Biochemist: The target is a DUF177 domain-containing protein from Thermoactinomycetaceae.

Target sequence: MRITFRELDYKPGPIEKEGTVMLEGLEKETPDLLRLDPLKVRVTAWKEQEVYPVQGKQSTNVELRCSRCLTSFDQSLEMDWFETFADSNQSRSEVVGEEEEDETLYVDIHQPTDITPVIEQALLLSLPFAPICTETCKGLCPHCGTNWNHESCQCDRRRVDPRMAKLEELLKRED

Starting minibinder: SRRERVRRAYERKLAEVFERAEASFQENGLRGAGHHFMAVLAYLRRKLRRDPELRERIERLMEAVRRQ

Co-folded model of the target and the binder:
Amino acid sequence: MRITFRELDYKPGPIEKEGTVMLEGLEKETPDLLRLDPLKVRVTAWKEQEVYPVQGKQSTNVELRCSRCLTSFDQSLEMDWFETFADSNQSRSEVVGEEEEDETLYVDIHQPTDITPVIEQALLLSLPFAPICTETCKGLCPHCGTNWNHESCQCDRRRVDPRMAKLEELLKRED
Amino acid sequence: SRRERVRRAYERKLAEVFERAEASFQENGLRGAGHHFMAVLAYLRRKLRRDPELRERIERLMEAVRRQ
Repeated sequence: MRITFRELDYKPGPIEKEGTVMLEGLEKETPDLLRLDPLKVRVTAWKEQEVYPVQGKQSTNVELRCSRCLTSFDQSLEMDWFETFADSNQSRSEVVGEEEEDETLYVDIHQPTDITPVIEQALLLSLPFAPICTETCKGLCPHCGTNWNHESCQCDRRRVDPRMAKLEELLKRED
Repeated sequence: SRRERVRRAYERKLAEVFERAEASFQENGLRGAGHHFMAVLAYLRRKLRRDPELRERIERLMEAVRRQ
């Protein structure tokens, strides 16, 4: 998706664009992201003094791997983002204040600017670092790998019988 | 204002990132999520750079992620 910011110098109102954006290769760099569907993206760009603010709204569906039980599940994602662009051919101190200079993205406003990197960054921001299929996920047995959401295993039977529990209690009274 | 609402959203996301990074360090490490953490932290560092305390905390976390 591309925006030519110079066009806003001549238009009275904002530029609005809608489209579908394909982000390639993110599944390889994001361990628990199994599938990323095409993003539906809507952007609005306008001119504000010497800069070009852009508001983005985007959505997709993803397949994620649960960090507790390792099963896959689907989730919808909705994201909002905001970026400020400025002409790279102008002095940065003349375009924005010093406090905002590093927040501003400098580009050649006479060329189409590919905003796909901004769209990708917003997606990465929205992805959970430790996906969980449900808040009540029981996870896997650490000994045998049984998925406790679907069945039980006999590893819990290694808990001592009542006679052995008494012995453990005696041992715990002193460290 | 719009700017304040956007800033608050970034601050909330940063808090989530700190919590998740600390939990990961205490359990099994980042498990290959280092690139994801670095990308998000670099973005938030840029968006929150006007708060020097948050910027320093972000930079310290980025250093810790690099060491993993």

Structural biologist: All structures and binding effects here are computed predictions, not measurements.

Biochemist: Would methionine in place of the binder's Lys47 be expected to raise or lower binding?

Structural biologist: Lower it sharply, most likely. Lys47, on helix 2, forms a salt bridge with target Glu83 and hydrogen-bonds to the backbone of target Phe82. Methionine can do neither, which may explain why no reliable complex emerges. The starting design remains the running best.

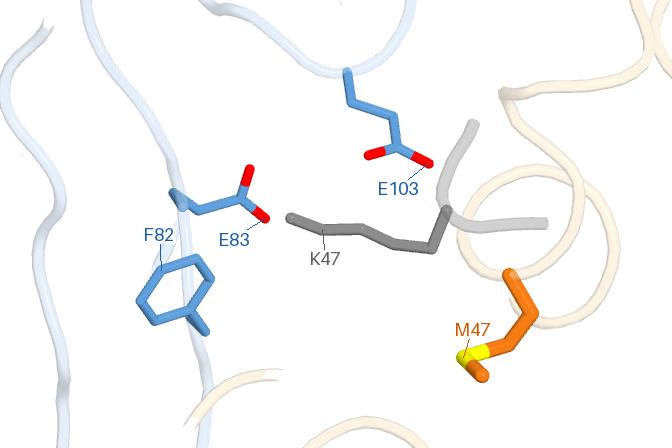
Methionine (orange) in place of Lys47 (gray), with target Phe82, Glu83 and Glu103 (blue). Only one of the repeated predictions is pictured each time, with dashes for its possible hydrogen bonds; a bond that most other predictions lack is treated as absent in the text.

Biochemist: How does leucine in place of Val6 affect binding strength?

Structural biologist: Predicted strength increases greatly. Val6, on helix 1, makes no lasting contact, whereas the longer leucine grazes target Asp80 and Phe82. Helix 1 also gains contacts with target Phe129 and Ala130, so the benefit may be indirect, though binder Tyr43 loses its hydrogen bond to target Glu83. Leu6 carries forward.

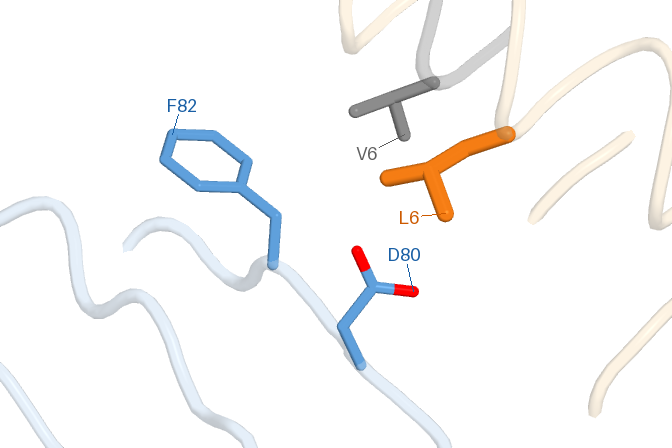
Leucine in place of Val6, with target Asp80 and Phe82.

Biochemist: Is binding diminished with tyrosine in place of Phe37 and alanine in place of Arg55?

Structural biologist: No, it is predicted to be enhanced. Either ring at position 37 rests against target Phe129, and position 55, on helix 3, has no steady partner before or after. The contacts don't explain the gain, but both edits join the running best.

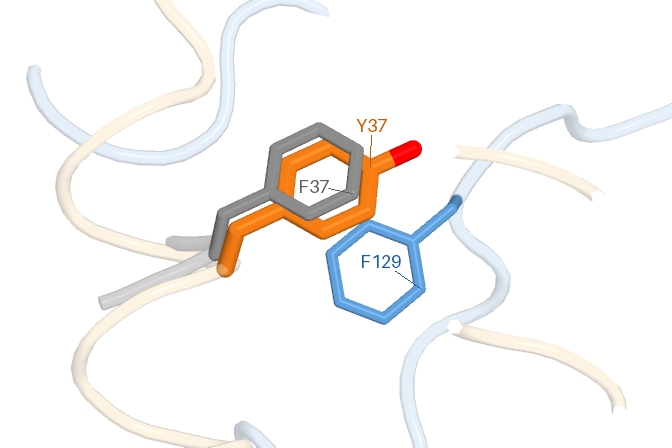
Tyrosine in place of Phe37, with target Phe129.

Biochemist: Is a mutant with arginine in place of Lys13 and methionine in place of both Ala39 and Lys47 predicted to bind more strongly?

Structural biologist: No, far more weakly, with no dependable placement. Lys13 hydrogen-bonds to the target backbone at Leu125 and Leu127, Ala39 brushes target Leu124, and Lys47 pairs with target Glu83. Disturbing polar links on two helices may be too much.

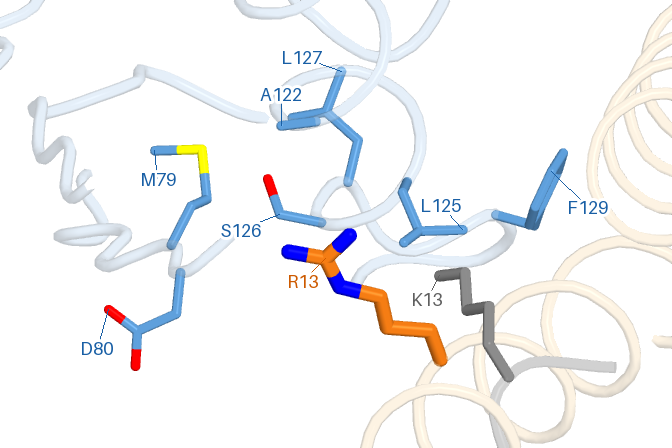
Arginine in place of Lys13, overlaid on the earlier pose near target Leu125, Leu127 and Phe129.

Biochemist: Phenylalanine in place of Leu44: keep or toss?

Structural biologist: Toss; predicted binding worsens greatly. Both side chains meet target Leu125, but binder Tyr10 and Lys13 stop packing against it. The bulkier ring may crowd them away, outweighing new contacts with target Gln121 and Leu105.

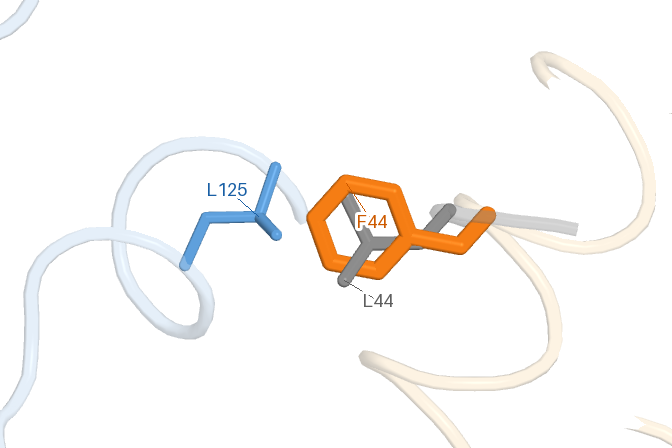
Phenylalanine in place of Leu44, with target Leu125.

Biochemist: Does the mutant with methionine in place of both Ala39 and Lys47 outperform the running best?

Structural biologist: No, it is predicted to underperform badly, and its position is uncertain. Retaining binder Lys13 is therefore no rescue. Losing the bridge to target Glu83 or adding bulk beside target Leu124 could be responsible.

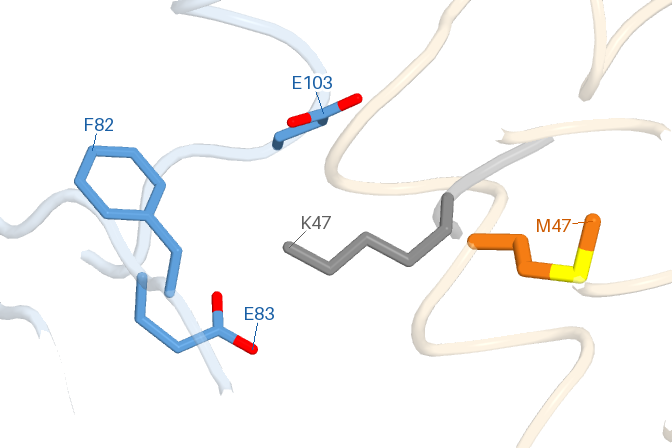
Methionine in place of Lys47, overlaid on the earlier pose near target Phe82, Glu83 and Glu103.

Biochemist: Would methionine in place of Val40 raise or lower binding?

Structural biologist: A steep drop is expected. Valine, on helix 2, nestles among target Leu124, Leu125 and Phe129. Methionine loses Leu124, and binder Arg5 loses its salt bridge to target Asp80. This hydrophobic patch seems to suit a compact, branched side chain.

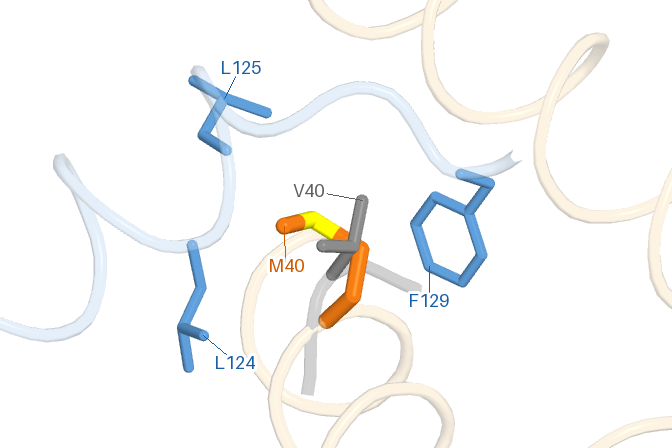
Methionine in place of Val40, with target Leu124, Leu125 and Phe129.

Biochemist: What is the impact of glutamate in place of Gly32 and arginine in place of Lys47?

Structural biologist: Computed binding strength falls sharply. Arginine keeps the bridge to target Glu83 but drops the bond to target Phe82's backbone. In the binder's loop, glycine skims target Glu29 and Pro31, glutamate only Pro31. Charge repulsion may contribute, as may reduced packing on target Leu125.

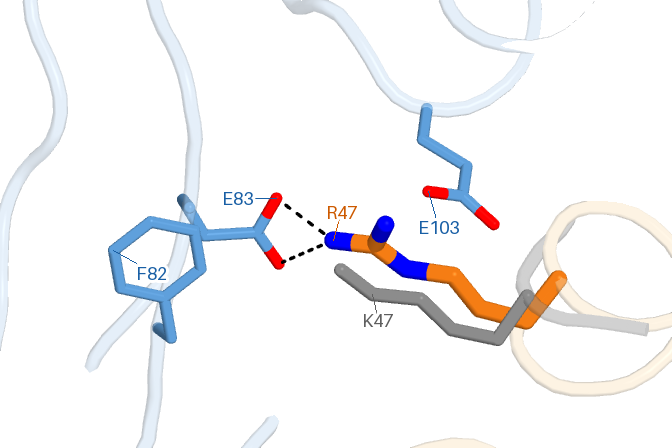
Arginine in place of Lys47, with target Phe82, Glu83 and Glu103.

Biochemist: Is binding diminished with leucine in place of Ala39, phenylalanine in place of Tyr43 and lysine in place of Arg50?

Structural biologist: Yes, in the prediction. Leucine sits more firmly on target Leu124, phenylalanine retains target Gln121 and Leu125, and lysine adds target Asp102 to Glu98 and Glu99. However, binder Arg5 and Lys47 lose their polar links to target Asp80 and Phe82, perhaps outweighing the extra packing.

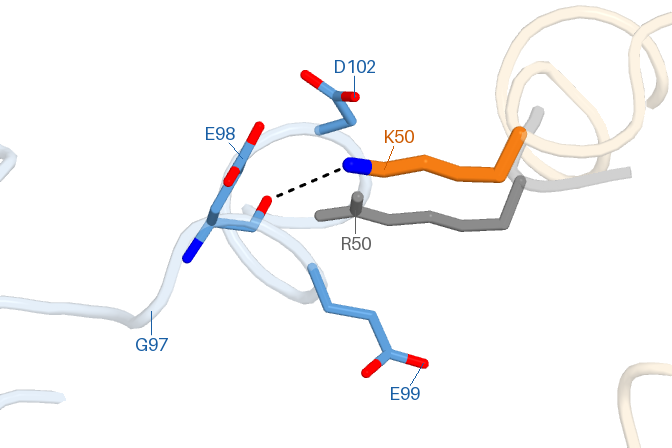
Lysine in place of Arg50, with target Glu98, Glu99 and Asp102.

Biochemist: Is stronger binding predicted with isoleucine in place of Glu16 and phenylalanine in place of Arg49?

Structural biologist: No, it appears much weaker, without a settled complex. Glu16 only brushes target Pro128 and Phe129, but the loop residue Arg49 forms a salt bridge with target Asp102. An uncharged ring probably suits that acidic stretch poorly.

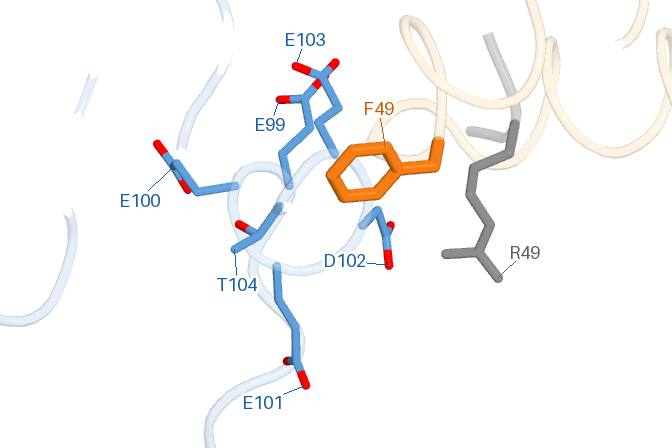
Phenylalanine in place of Arg49, overlaid on the earlier pose near target Glu99 through Thr104.

Biochemist: Arginine in place of Lys13, methionine in place of Lys47 and alanine in place of Glu53: keep or toss?

Structural biologist: Keep; predicted binding improves, making this the running best. Arg13 gives up lysine's backbone bonds and just reaches target Asp80. Met47 leaves target Phe82 and Glu83 to lie against Glu103, while position 53 still has no steady partner. The binder shifts, and its first three residues gain contacts with target Trp46 and Glu48, which may compensate.

The earlier mutant with Arg13 and Met47 also had Met39 and retained Glu53, so their value seems to depend on context.

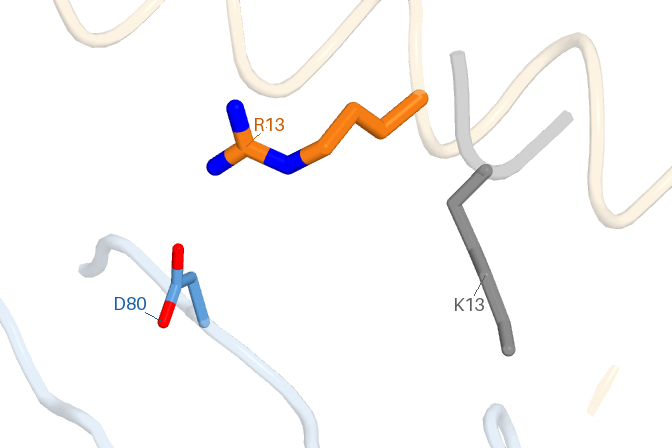
Arginine in place of Lys13 near target Asp80, with the old binder overlaid on the new pose.

Biochemist: Does a mutant with glycine in place of Arg2 and valine in place of Leu44 outperform the running best?

Structural biologist: No, it is predicted to fall far short, with no trustworthy pose. Arg2 lies against target Trp46, and Leu44 lightly contacts target Leu125. Shorter side chains could forfeit both contacts, and both replacements are poorer helix formers.

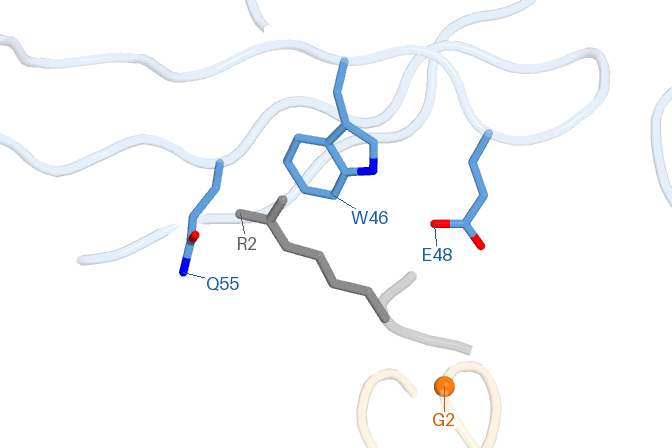
Glycine in place of Arg2, overlaid on the earlier pose near target Trp46, Glu48 and Gln55.

Biochemist: Would alanine in place of Ser24 and glutamine in place of Arg50 be expected to raise or lower binding?

Structural biologist: Lower it greatly, leaving the placement unresolved. Ser24 rests on target Phe129, and Arg50 on target Glu99. Removing positive charge near that acidic residue may hurt, though these contacts hardly explain so large a drop.

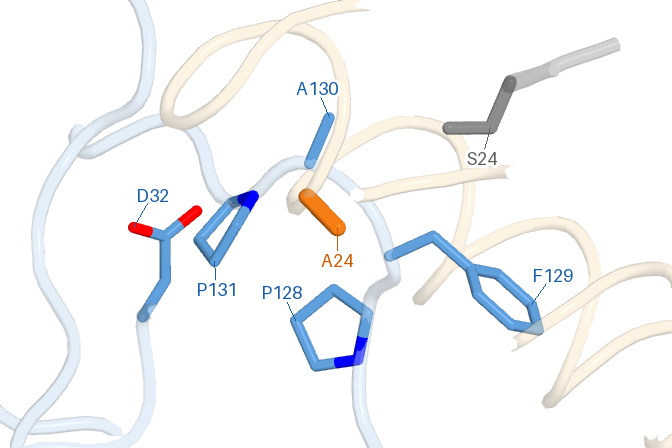
Alanine in place of Ser24, overlaid on the earlier pose near target Asp32, Phe129 and Ala130.

Biochemist: What is the effect of asparagine in place of Ser1, glutamate in place of Arg7 and tyrosine in place of Ala39?

Structural biologist: Modelled binding strength plunges, and no clear pose emerges. Arg7 bridges to target Glu100 and Glu103, so reversing its charge probably brings repulsion. Ser1's hydrogen bond to target Glu48 is also at risk, and tyrosine may crowd target Gln121 and Leu124.

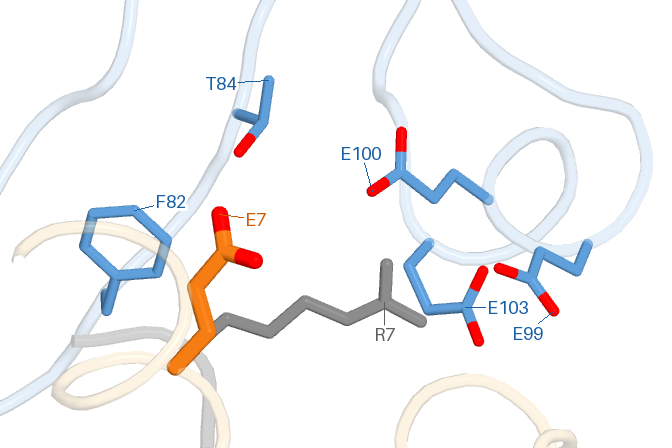
Glutamate in place of Arg7, overlaid on the earlier pose near target Phe82, Glu100 and Glu103.

Biochemist: Is binding diminished with proline in place of Arg2, leucine in place of Arg3 and alanine in place of Arg46?

Structural biologist: Yes, severely, in a prediction that cannot place the binder reliably. Arg2 contacts target Trp46, Arg3 forms a salt bridge with target Glu48, and Arg46 bonds to target Asp102's backbone. Shedding three positive charges probably weakens attraction to this acidic surface.

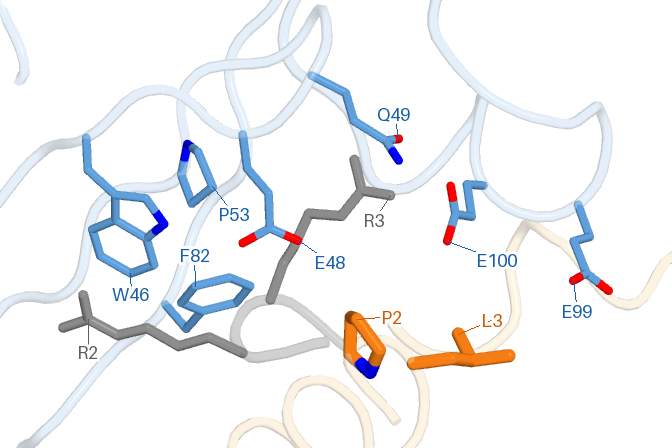
Leucine in place of Arg3 and proline in place of Arg2, overlaid on the earlier pose near target Trp46, Glu48 and Phe82.

Biochemist: Does a mutant with methionine in place of Tyr10 and asparagine in place of both Ala33 and Tyr43 outperform the running best?

Structural biologist: No, predicted binding is far poorer, with no convincing arrangement. Tyr10 leans on target Trp81 and Phe82, while Tyr43 bonds to target Glu83 and covers Gln121 and Leu125. Losing both rings plausibly matters more than changing Ala33, which merely skims target Pro31.

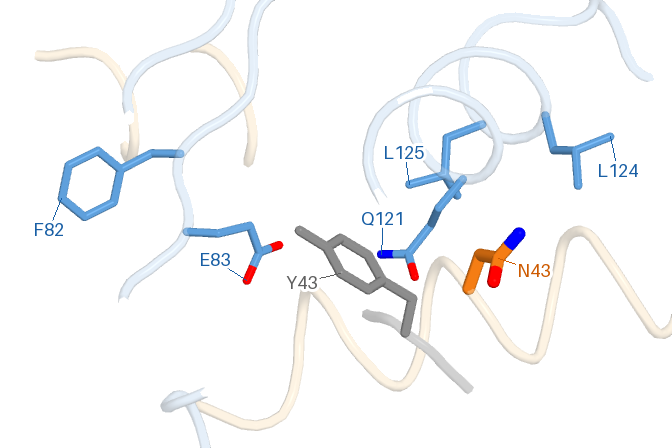
Asparagine in place of Tyr43, with target Glu83, Gln121 and Leu125.

Biochemist: Is stronger binding predicted with alanine in place of Arg13 and phenylalanine in place of Val40?

Structural biologist: No, it appears far weaker, and the pose is uncertain. Arg13 scarcely reaches target Asp80, so the likelier cause is an oversized ring where valine fits among target Leu124, Leu125 and Phe129. That would agree with methionine's result there.

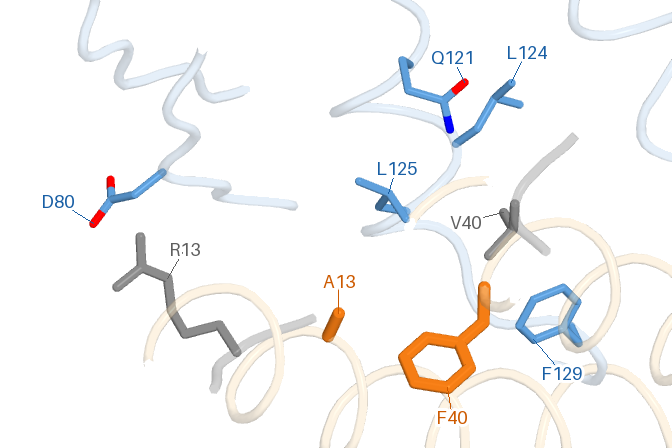
Phenylalanine in place of Val40 and alanine in place of Arg13, overlaid on the earlier pose near target Asp80, Leu124, Leu125 and Phe129.

Biochemist: Which design is best overall?

Structural biologist: The one carrying Leu6, Arg13, Tyr37, Met47, Ala53 and Ala55. It has a confidently modelled interface and is predicted to bind far better than the start.

Its sequence: SRRERLRRAYERRLAEVFERAEASFQENGLRGAGHHYMAVLAYLRRMLRRDPALAERIERLMEAVRRQ

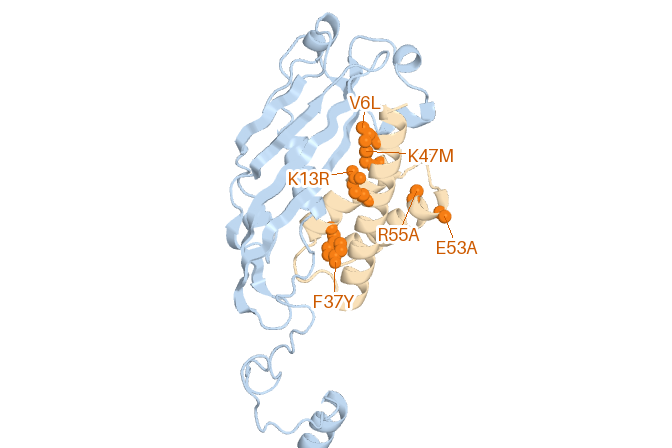
The final complex, with the target pale blue, the binder pale orange and side chains differing from the start as orange spheres.

Biochemist: What does this target want from a binder?

Structural biologist: The predictions favor close-fitting cover for two hydrophobic patches. Binder His36, Tyr37, Val40 and Tyr43 supply rings and one compact side chain around target Leu124, Leu125 and Phe129. Binder Leu6 and Tyr10 cover target Trp46, Trp81 and Phe82, with Leu6 the only edit shown to help alone.

They also favor positive charge at binder positions 3, 7, 46, 49 and 50, facing target Glu48 and the acidic stretch from Glu99 to Glu103, although that evidence comes from combined edits. They discourage removing those charges or enlarging binder positions 40, 44 and possibly 39. Position 47 prefers lysine in the original pose, with methionine succeeding only alongside other edits in the shifted one.